An aspartate on a loop of the target, a DUF1064 domain-containing protein, stands out in this site: the nanobody binder's CDR1, CDR2 and CDR3 converge on it. Its acidic loop lies beside a helical patch of methionine and leucine.

Target sequence: MSNNHSFTITISNNKTEKAGISYLQSQDERFIYPDIKMRKKLLELLGLPSRYSKTFDLIFVDPVNKEDNEVIIDDETTFNLIELKTTQKELHNNPSGFFFGATENEFNLAEMLGDRYKFCFVCLHSNCPSYQLLTLEELRRIIKTKRIQYQINL

Starting nanobody: EVQLVESGGGLVQPGGSLTLSCAASGFTVSNGQIAWYRQAPGKKRELVAGIFREDLTNYMDSVKGRFTISRDNAKNSVYLQMNSLRAEDTAVYYCARIILYVTLSEADYHWGQGTLVTVSS

Predicted complex (target, then binder):
């Protein structure tokens, strides 16, 4: 019973995340959604363990070639890891008023990578669609409250 | 044509030091994603250390604090300073330029020929 409720919440979050990814890609083609195999390869290049493969959702690659079907990371490009946070709340001054959850692994990765890891806050409300990219340092300057939770199975 | 030439390998006693060099041509190391890999006999090739644009560096856990990757943009070269060497560091060391094809979910590597490091009494 509780698993069905948790599954429903997960499905709803996945639809919101998919909408957030679609919104970002409509705004800037440099937002790229890598599959799990590529996420592990990106982490390997950064010297990071594969357990961090779920602590980011997208990458931001600069530049991309609009005429090619392939996104390449080489000598001529840079990339940042992007953690997606979405809301359907009406936020006219995004990210002010944004409520979100984050894991210790996400904060640890952000600390290790500095400017190479950014939180992306997407407001999906039709009256005020927007996104904001923040480094961990920028995020810490605007946090109003933070509560730590433990999730424990017996 | 992209080429990577490693040098500086050799025989060294445990606790000793070596500096490996990777001279690059056909691309600019200052903008490249360059890494040192190593392969011990009978083992898979493994990442040792990488250096990326803006001098972001990384290291495998077992070499942190002992190895240092760096680059010299004027010489178009990448270096691996290896200190406090151990027997388990014995391997052929390869320099590689790394290209990721994100859409295809593939990596391409431009490898040097390798340089042998032997740590032995």
């Amino acid at each position: 019973m509780s698993n069905n409720h948790s599954f429903t919440i997960t499905i709803s979050n996945n639809k919101t995340e998919k909408a957030g990814i679609s919104y970002l890609q409509s705004q800037d083609e440099r937002f790229i959604y890598p599959d799990i195999k590529m996420r592990k390869k990106l982490l390997e290049l950064l010297g990071l363990p594969s357990r961090y493969s779920k602590t980011f959702d997208l990458i931001f690659v600069d530049p991309v070639n609009k005429e090619d079907n392939e996104v390449i990371i080489d000598d001529e490009t840079t990339f940042n890891l992007i953690e997606l946070k979405t809301t359907q709340k009406e936020l006219h001054n995004n990210p002010s008023g944004f409520f979100f959850g984050a894991t210790e692994n996400e904060f640890n990765l952000a600390e290790m990578l500095g400017d190479r890891y950014k939180f992306c806050f997407v407001c999906l409300h039709s009256n005020c669609p927007s996104y904001q990219l923040l480094t961990l340092e920028e995020l810490r300057r605007i946090i109003k409250t933070k509560r730590i939770q433990y999730q424990i199975n017996l | 044509e992209v080429q990577l030439v490693e040098s500086g390998g050799g025989l060294v006693q445990p606790g000793g030091s070596l500096t490996l060099s990777c001279a690059a041509s056909g691309f600019t190391v200052s903008n490249g994603q360059i890494a040192w890999y190593r392969q011990a006999p009978g083992k898979k090739r493994e990442l040792v250390a990488g250096i990326f644009r803006e001098d972001l560096t990384n290291y495998m856990d077992s070499v942190k604090g002992r190895f240092t990757i760096s680059r010299d943009n004027a010489k178009n070269s990448v270096y691996l300073q290896m200190n406090s060497l151990r027997a388990e560091d014995t391997a052929v060391y390869y320099c590689a330029r790394i290209i990721l094809y994100v859409t295809l979910s593939e990596a391409d590597y431009h490898w040097g020929q390798g340089t042998l490091v032997t740590v032995s009494s």

Every structure and every change in binding described here comes from computation, not measurement. Residues are numbered sequentially along each chain, not by an antibody scheme. Each variant is built on and compared with the current lead, initially the starting nanobody.

What does S105R do in CDR3, where the serine hydrogen-bonds to target D35 and the backbone of M38?

Predicted affinity falls sharply. The arginine forms a salt bridge with D35, but the M38 bond disappears, as do contacts made by binder R53, V102 and T103. Fitting in the long side chain probably shifts the loop, at a cost the new charge pair cannot repay.

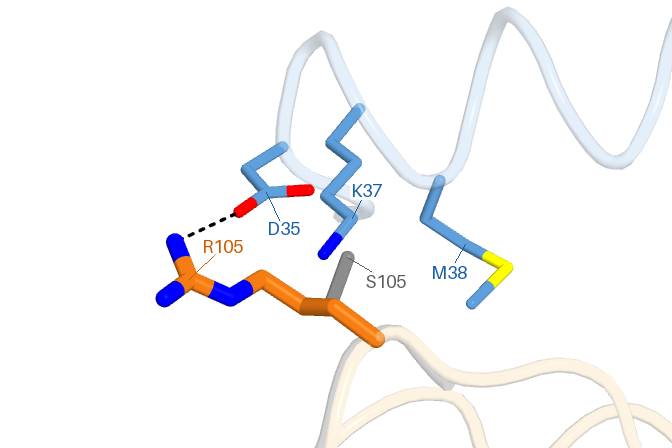
S105R beside target D35, K37 and M38, with the old side chain gray, the new one orange and target residues blue. Dashes in these pictures mark polar contacts in a single prediction; the text goes by what most predictions agree on, which may be fewer bonds.

How do F52V and V102H fare together? F52 in CDR2 rests on target L45 and L46, while V102 in CDR3 nestles among target M38, I59, V71 and I73.

The variant scores far below the current lead, and no reliable bound arrangement emerges. A polar histidine may suit that hydrophobic pocket poorly, and valine may not reach the leucines, but their effects cannot be separated.

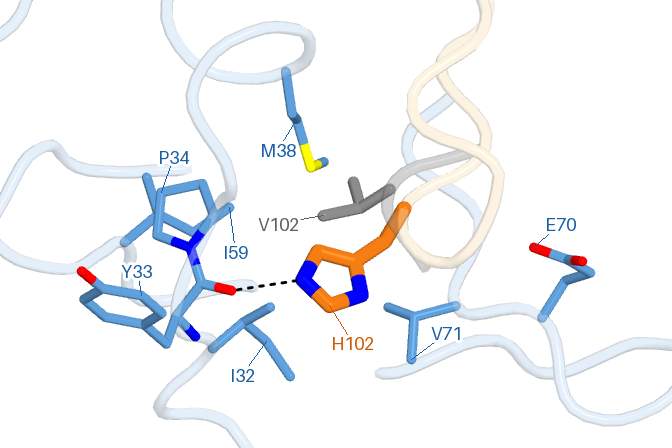
V102H among target residues including M38, I59, E70 and V71.

What about I99M with L100W in CDR3? I99 touches target D74, and L100 lies against target M38, L42 and I73, pairing its backbone with that of I73.

This pair is predicted to be strongly deleterious, and the model cannot place the binder with confidence. Tryptophan may be too bulky for the leucine's space, though the methionine could also contribute.

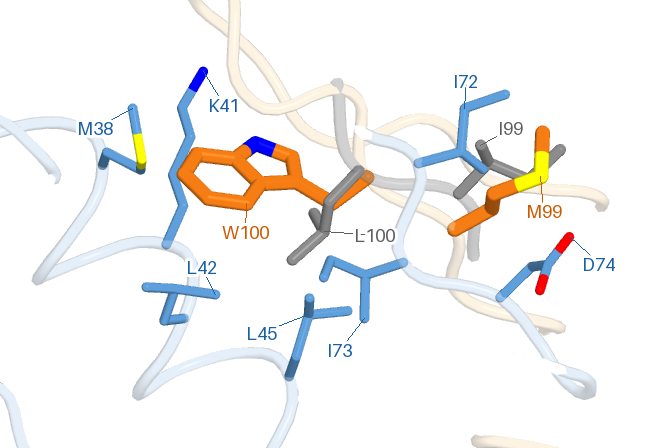
I99M and L100W near target M38, L42, I73 and D74.

What happens with R53E and I98M? R53 in CDR2 contacts target T78 and the backbone of D75, while I98 in CDR3 leans on target L45.

The variant is predicted to bind far worse, and its position on the target is uncertain. Repulsion between glutamate and the acidic loop is plausible, but so is a poor fit for methionine.

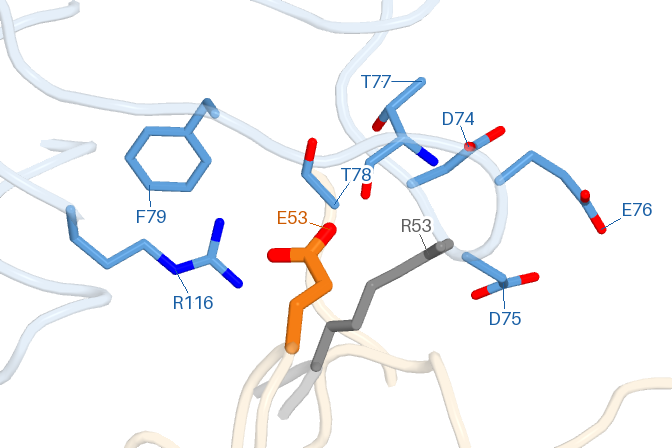
R53E, overlaid on the earlier design's pose, near target D74, D75, T78 and R116.

How does Q33N behave in CDR1, where the glutamine only grazes target L45, I73, D74 and F79?

It is predicted to improve binding and becomes the current lead. The asparagine settles against L45, suggesting that the shorter amide fits this space more comfortably.

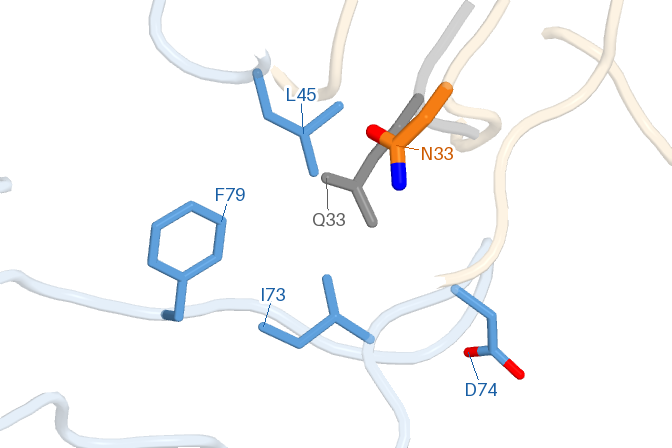
Q33N with target L45, I73, D74 and F79.

What does F52Y do to the ring that now sits against target E44 and L45?

Predicted affinity rises, so the mutation joins Q33N in the current lead. Tyrosine keeps both contacts and also reaches target G47. Its hydroxyl shows no hydrogen bond, so the gain may come from covering more surface at the helix end.

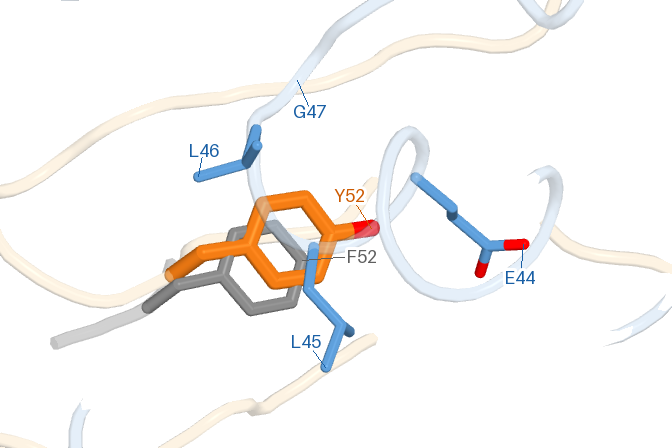
F52Y beside target E44, L45, L46 and G47.

What comes of I98V, which trims a carbon from a side chain touching target L45?

It scores below the current lead. Valine still meets L45, but binder Y52 loses target G47. The smaller side chain probably fills the space less snugly.

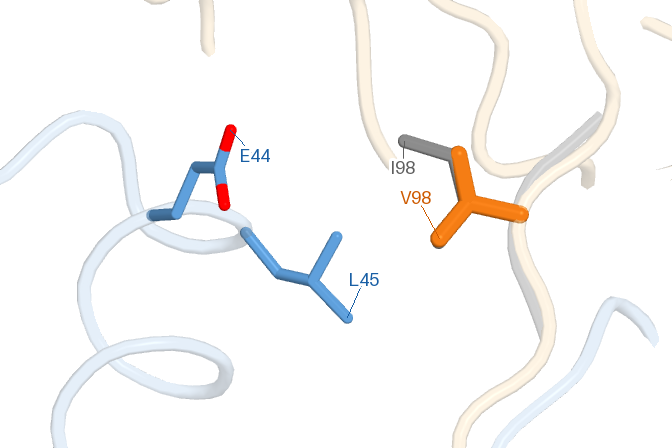
I98V next to target E44 and L45.

How does Y101R fare in CDR3, where the tyrosine lies across target E70 and I72?

It is predicted to be neutral and is not kept. Arginine makes a salt bridge with E70, but the ring's packing is gone, and binder V102, T103 and L104 give up contacts with E70, including backbone hydrogen bonds. The gains and losses appear to cancel.

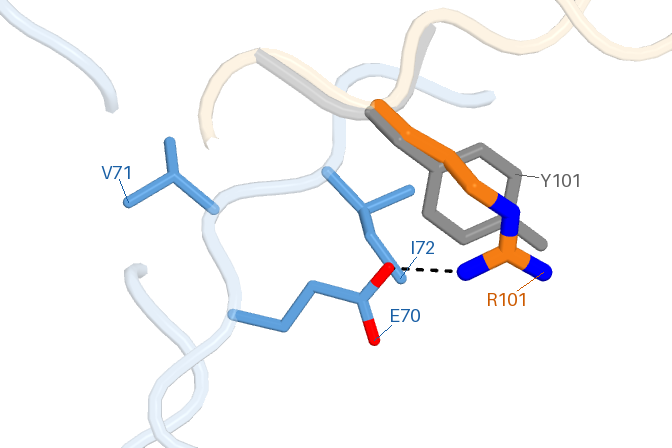
Y101R alongside target E70, V71 and I72.

What is the effect of Y52W, replacing the tyrosine that covers target E44, L45 and G47?

The mutation is predicted to impair binding. Tryptophan rests on target L46 instead, and binder L56 loses its contact there, although the backbone of binder R53 gains a bond to target R116. The larger ring seems unable to sit where tyrosine does.

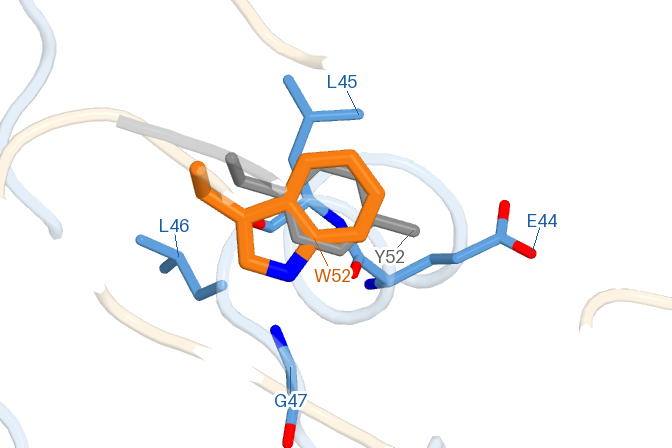
Y52W with target E44, L45, L46 and G47.

Does L56I, which moves the branch point of a CDR2 side chain touching target L46, change anything?

Predicted affinity holds roughly steady, and the current lead stays. Isoleucine also touches L46, while binder Y52 slips off target G47. This position appears tolerant of either shape.

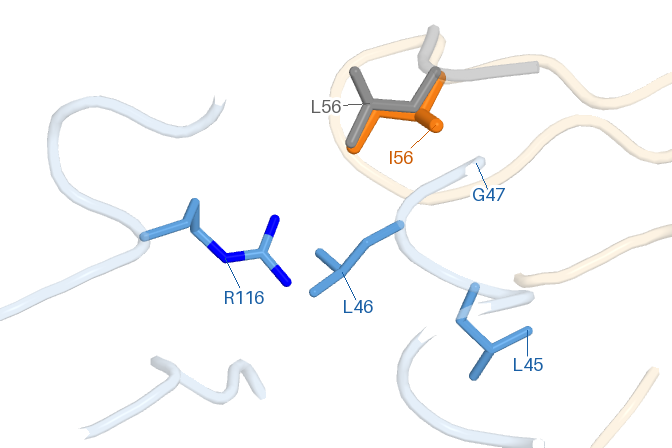
L56I near target L45, L46, G47 and R116.

What about R53Q with L56S? In the current lead, R53 bonds to the backbone of target D75 and T77 and touches T78, while L56 meets target L46.

The pair scores about level and is set aside. Glutamine bonds to the backbone of target D74 and T77, and serine to that of L45 while still touching L46. These bonds may offset the losses, which include the salt bridge from binder E54 to target R116 and the contact of binder Y52 with target G47.

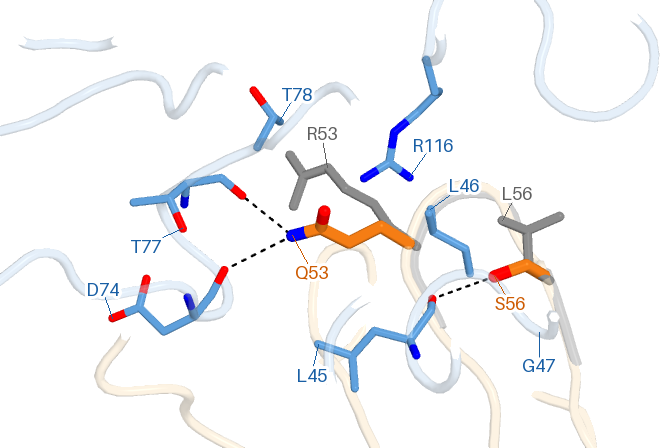
R53Q and L56S amid target L45, L46, D74, T77 and R116.

What does Y109D do in CDR3, where the tyrosine only brushes target K41?

Predicted affinity drops steeply. Aspartate finds no stable partner despite the nearby lysine, and binder F27 loses target D75. The contacts hardly explain so large an effect; perhaps the ring supports the shape of CDR3.

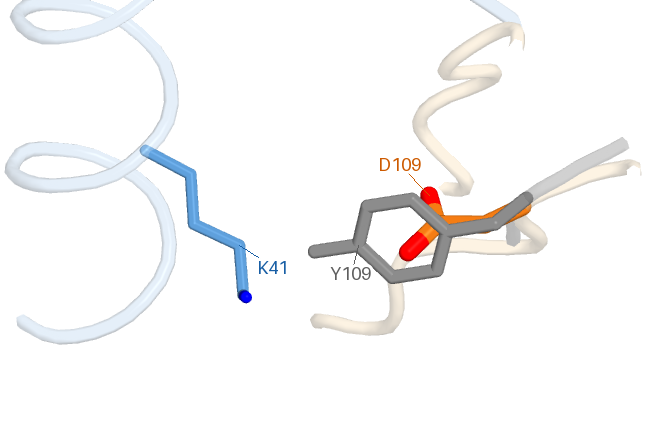
Y109D and target K41.

And T57S, at a CDR2 position that scarcely reaches target G47?

The variant is predicted to bind about as well as the current lead, which is retained. Serine is just as peripheral, so the missing methyl group probably does little at the interface.

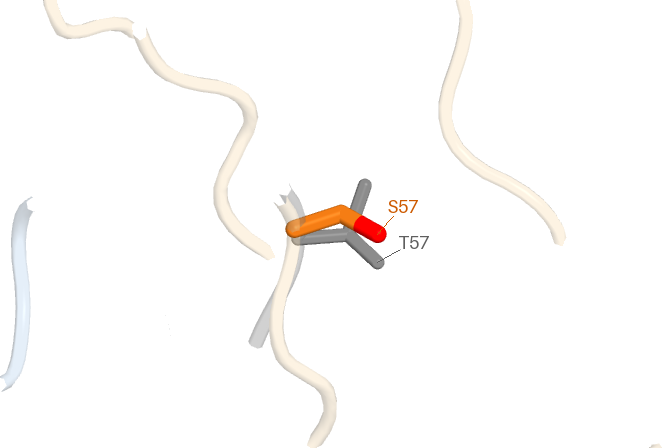
T57S, with no target residue near enough to draw.

How does F27Y fare in CDR1, where the phenylalanine rests against target D75?

It is predicted to be deleterious, even though tyrosine keeps that contact and adds a hydrogen bond to D75. The contacts offer no clear cause. Stripping water from the hydroxyl and carboxylate may cost more than the bond returns.

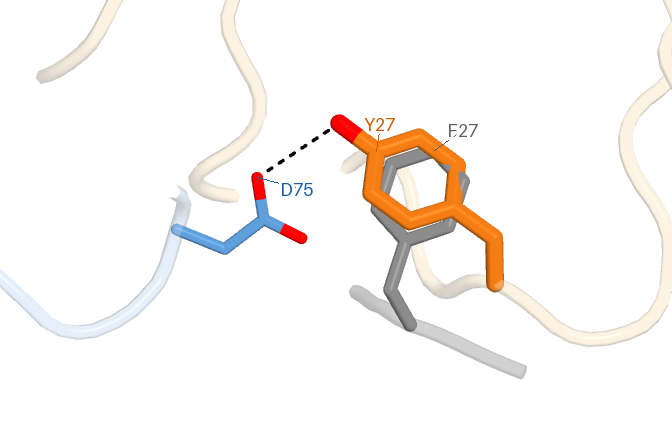
F27Y against target D75.

What happens when R53Q is paired with L56R, replacing the arginine on target D75, T77 and T78 and the leucine on target L46?

This combination is predicted to be beneficial, and both mutations enter the current lead. Q53 hydrogen-bonds to target R116 and the backbone of T77, while R56 keeps the L46 contact. The earlier pairing with serine differs only at position 56, so a larger side chain there may help glutamine settle, though neither mutation is tested alone.

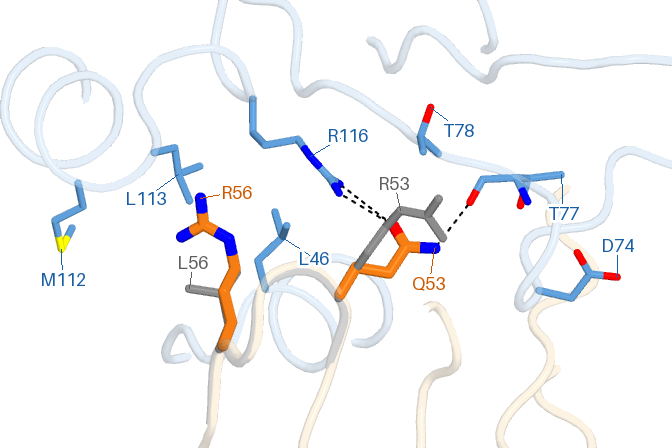
R53Q and L56R near target L46, T77, M112, L113 and R116.

What does V102T do, swapping a methyl for a hydroxyl among target M38, I59, V71 and I73?

The variant is predicted to bind worse. Threonine bonds to the backbone of V71 and still touches I73, but loses M38 and I59, and binder T103 loses its bond to V71. Since the shapes are so similar, polarity is the likely problem.

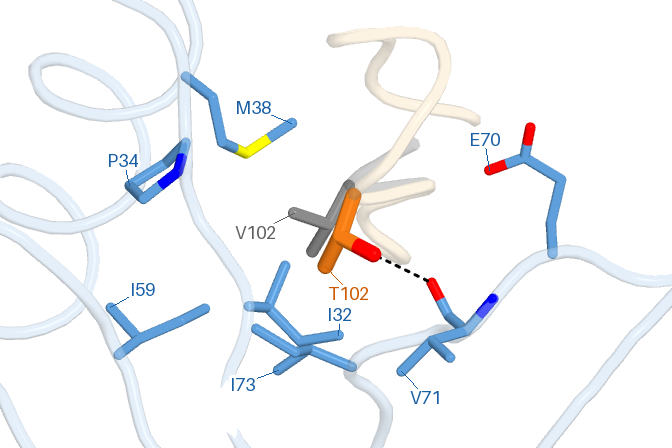
V102T among target M38, I59, V71 and I73.

How does R56I compare, exchanging the arginine on target L46 for an uncharged side chain?

Predicted affinity is essentially unchanged, so arginine stays. Isoleucine maintains the L46 contact, binder Q53 trades target R116 for the backbone of D74, and binder Y52 loses target G47. A positive charge at position 56 therefore seems unnecessary.

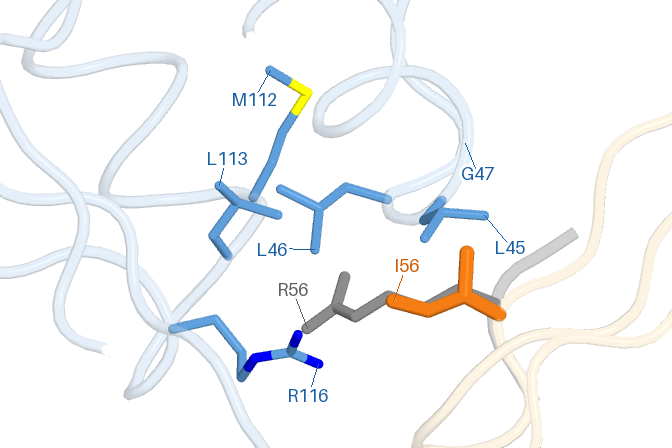
R56I with target L46, G47, M112, L113 and R116.

Which design comes out best overall?

It carries Q33N, F52Y, R53Q and L56R, is predicted to bind far better than the starting nanobody, and has a confidently modelled interface.

Final nanobody: EVQLVESGGGLVQPGGSLTLSCAASGFTVSNGNIAWYRQAPGKKRELVAGIYQEDRTNYMDSVKGRFTISRDNAKNSVYLQMNSLRAEDTAVYYCARIILYVTLSEADYHWGQGTLVTVSS

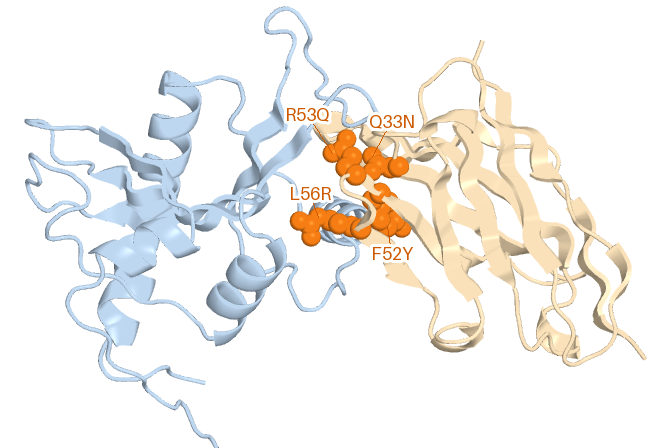
The final complex, with the target pale blue, the binder pale orange and the side chains changed by Q33N, F52Y, R53Q and L56R as orange spheres.

So what does this target want from a binder?

The predictions favor a CDR3 that pairs its backbone with target V71 and I73 while setting modest hydrophobic side chains, L100 and V102, against target M38 and its neighbors. They favor keeping binder I98, S105 and Y109, along with F27 beside target D75, where binder R97 supplies a salt bridge that no variant tests.

Around target L45 and L46, the preferred binder residues are a short amide at 33 and tyrosine at 52, ahead of phenylalanine or tryptophan. Glutamine at 53 does well when accompanied by arginine or isoleucine at 56.

The predictions disfavor polarity at 102, a smaller side chain at 98, arginine at 105 and aspartate at 109. Tryptophan at 100 and glutamate at 53 are also suspect, though seen only alongside other mutations. Here, adding a salt bridge or hydrogen bond is no guarantee of higher predicted affinity, especially when it disturbs existing packing and backbone bonds.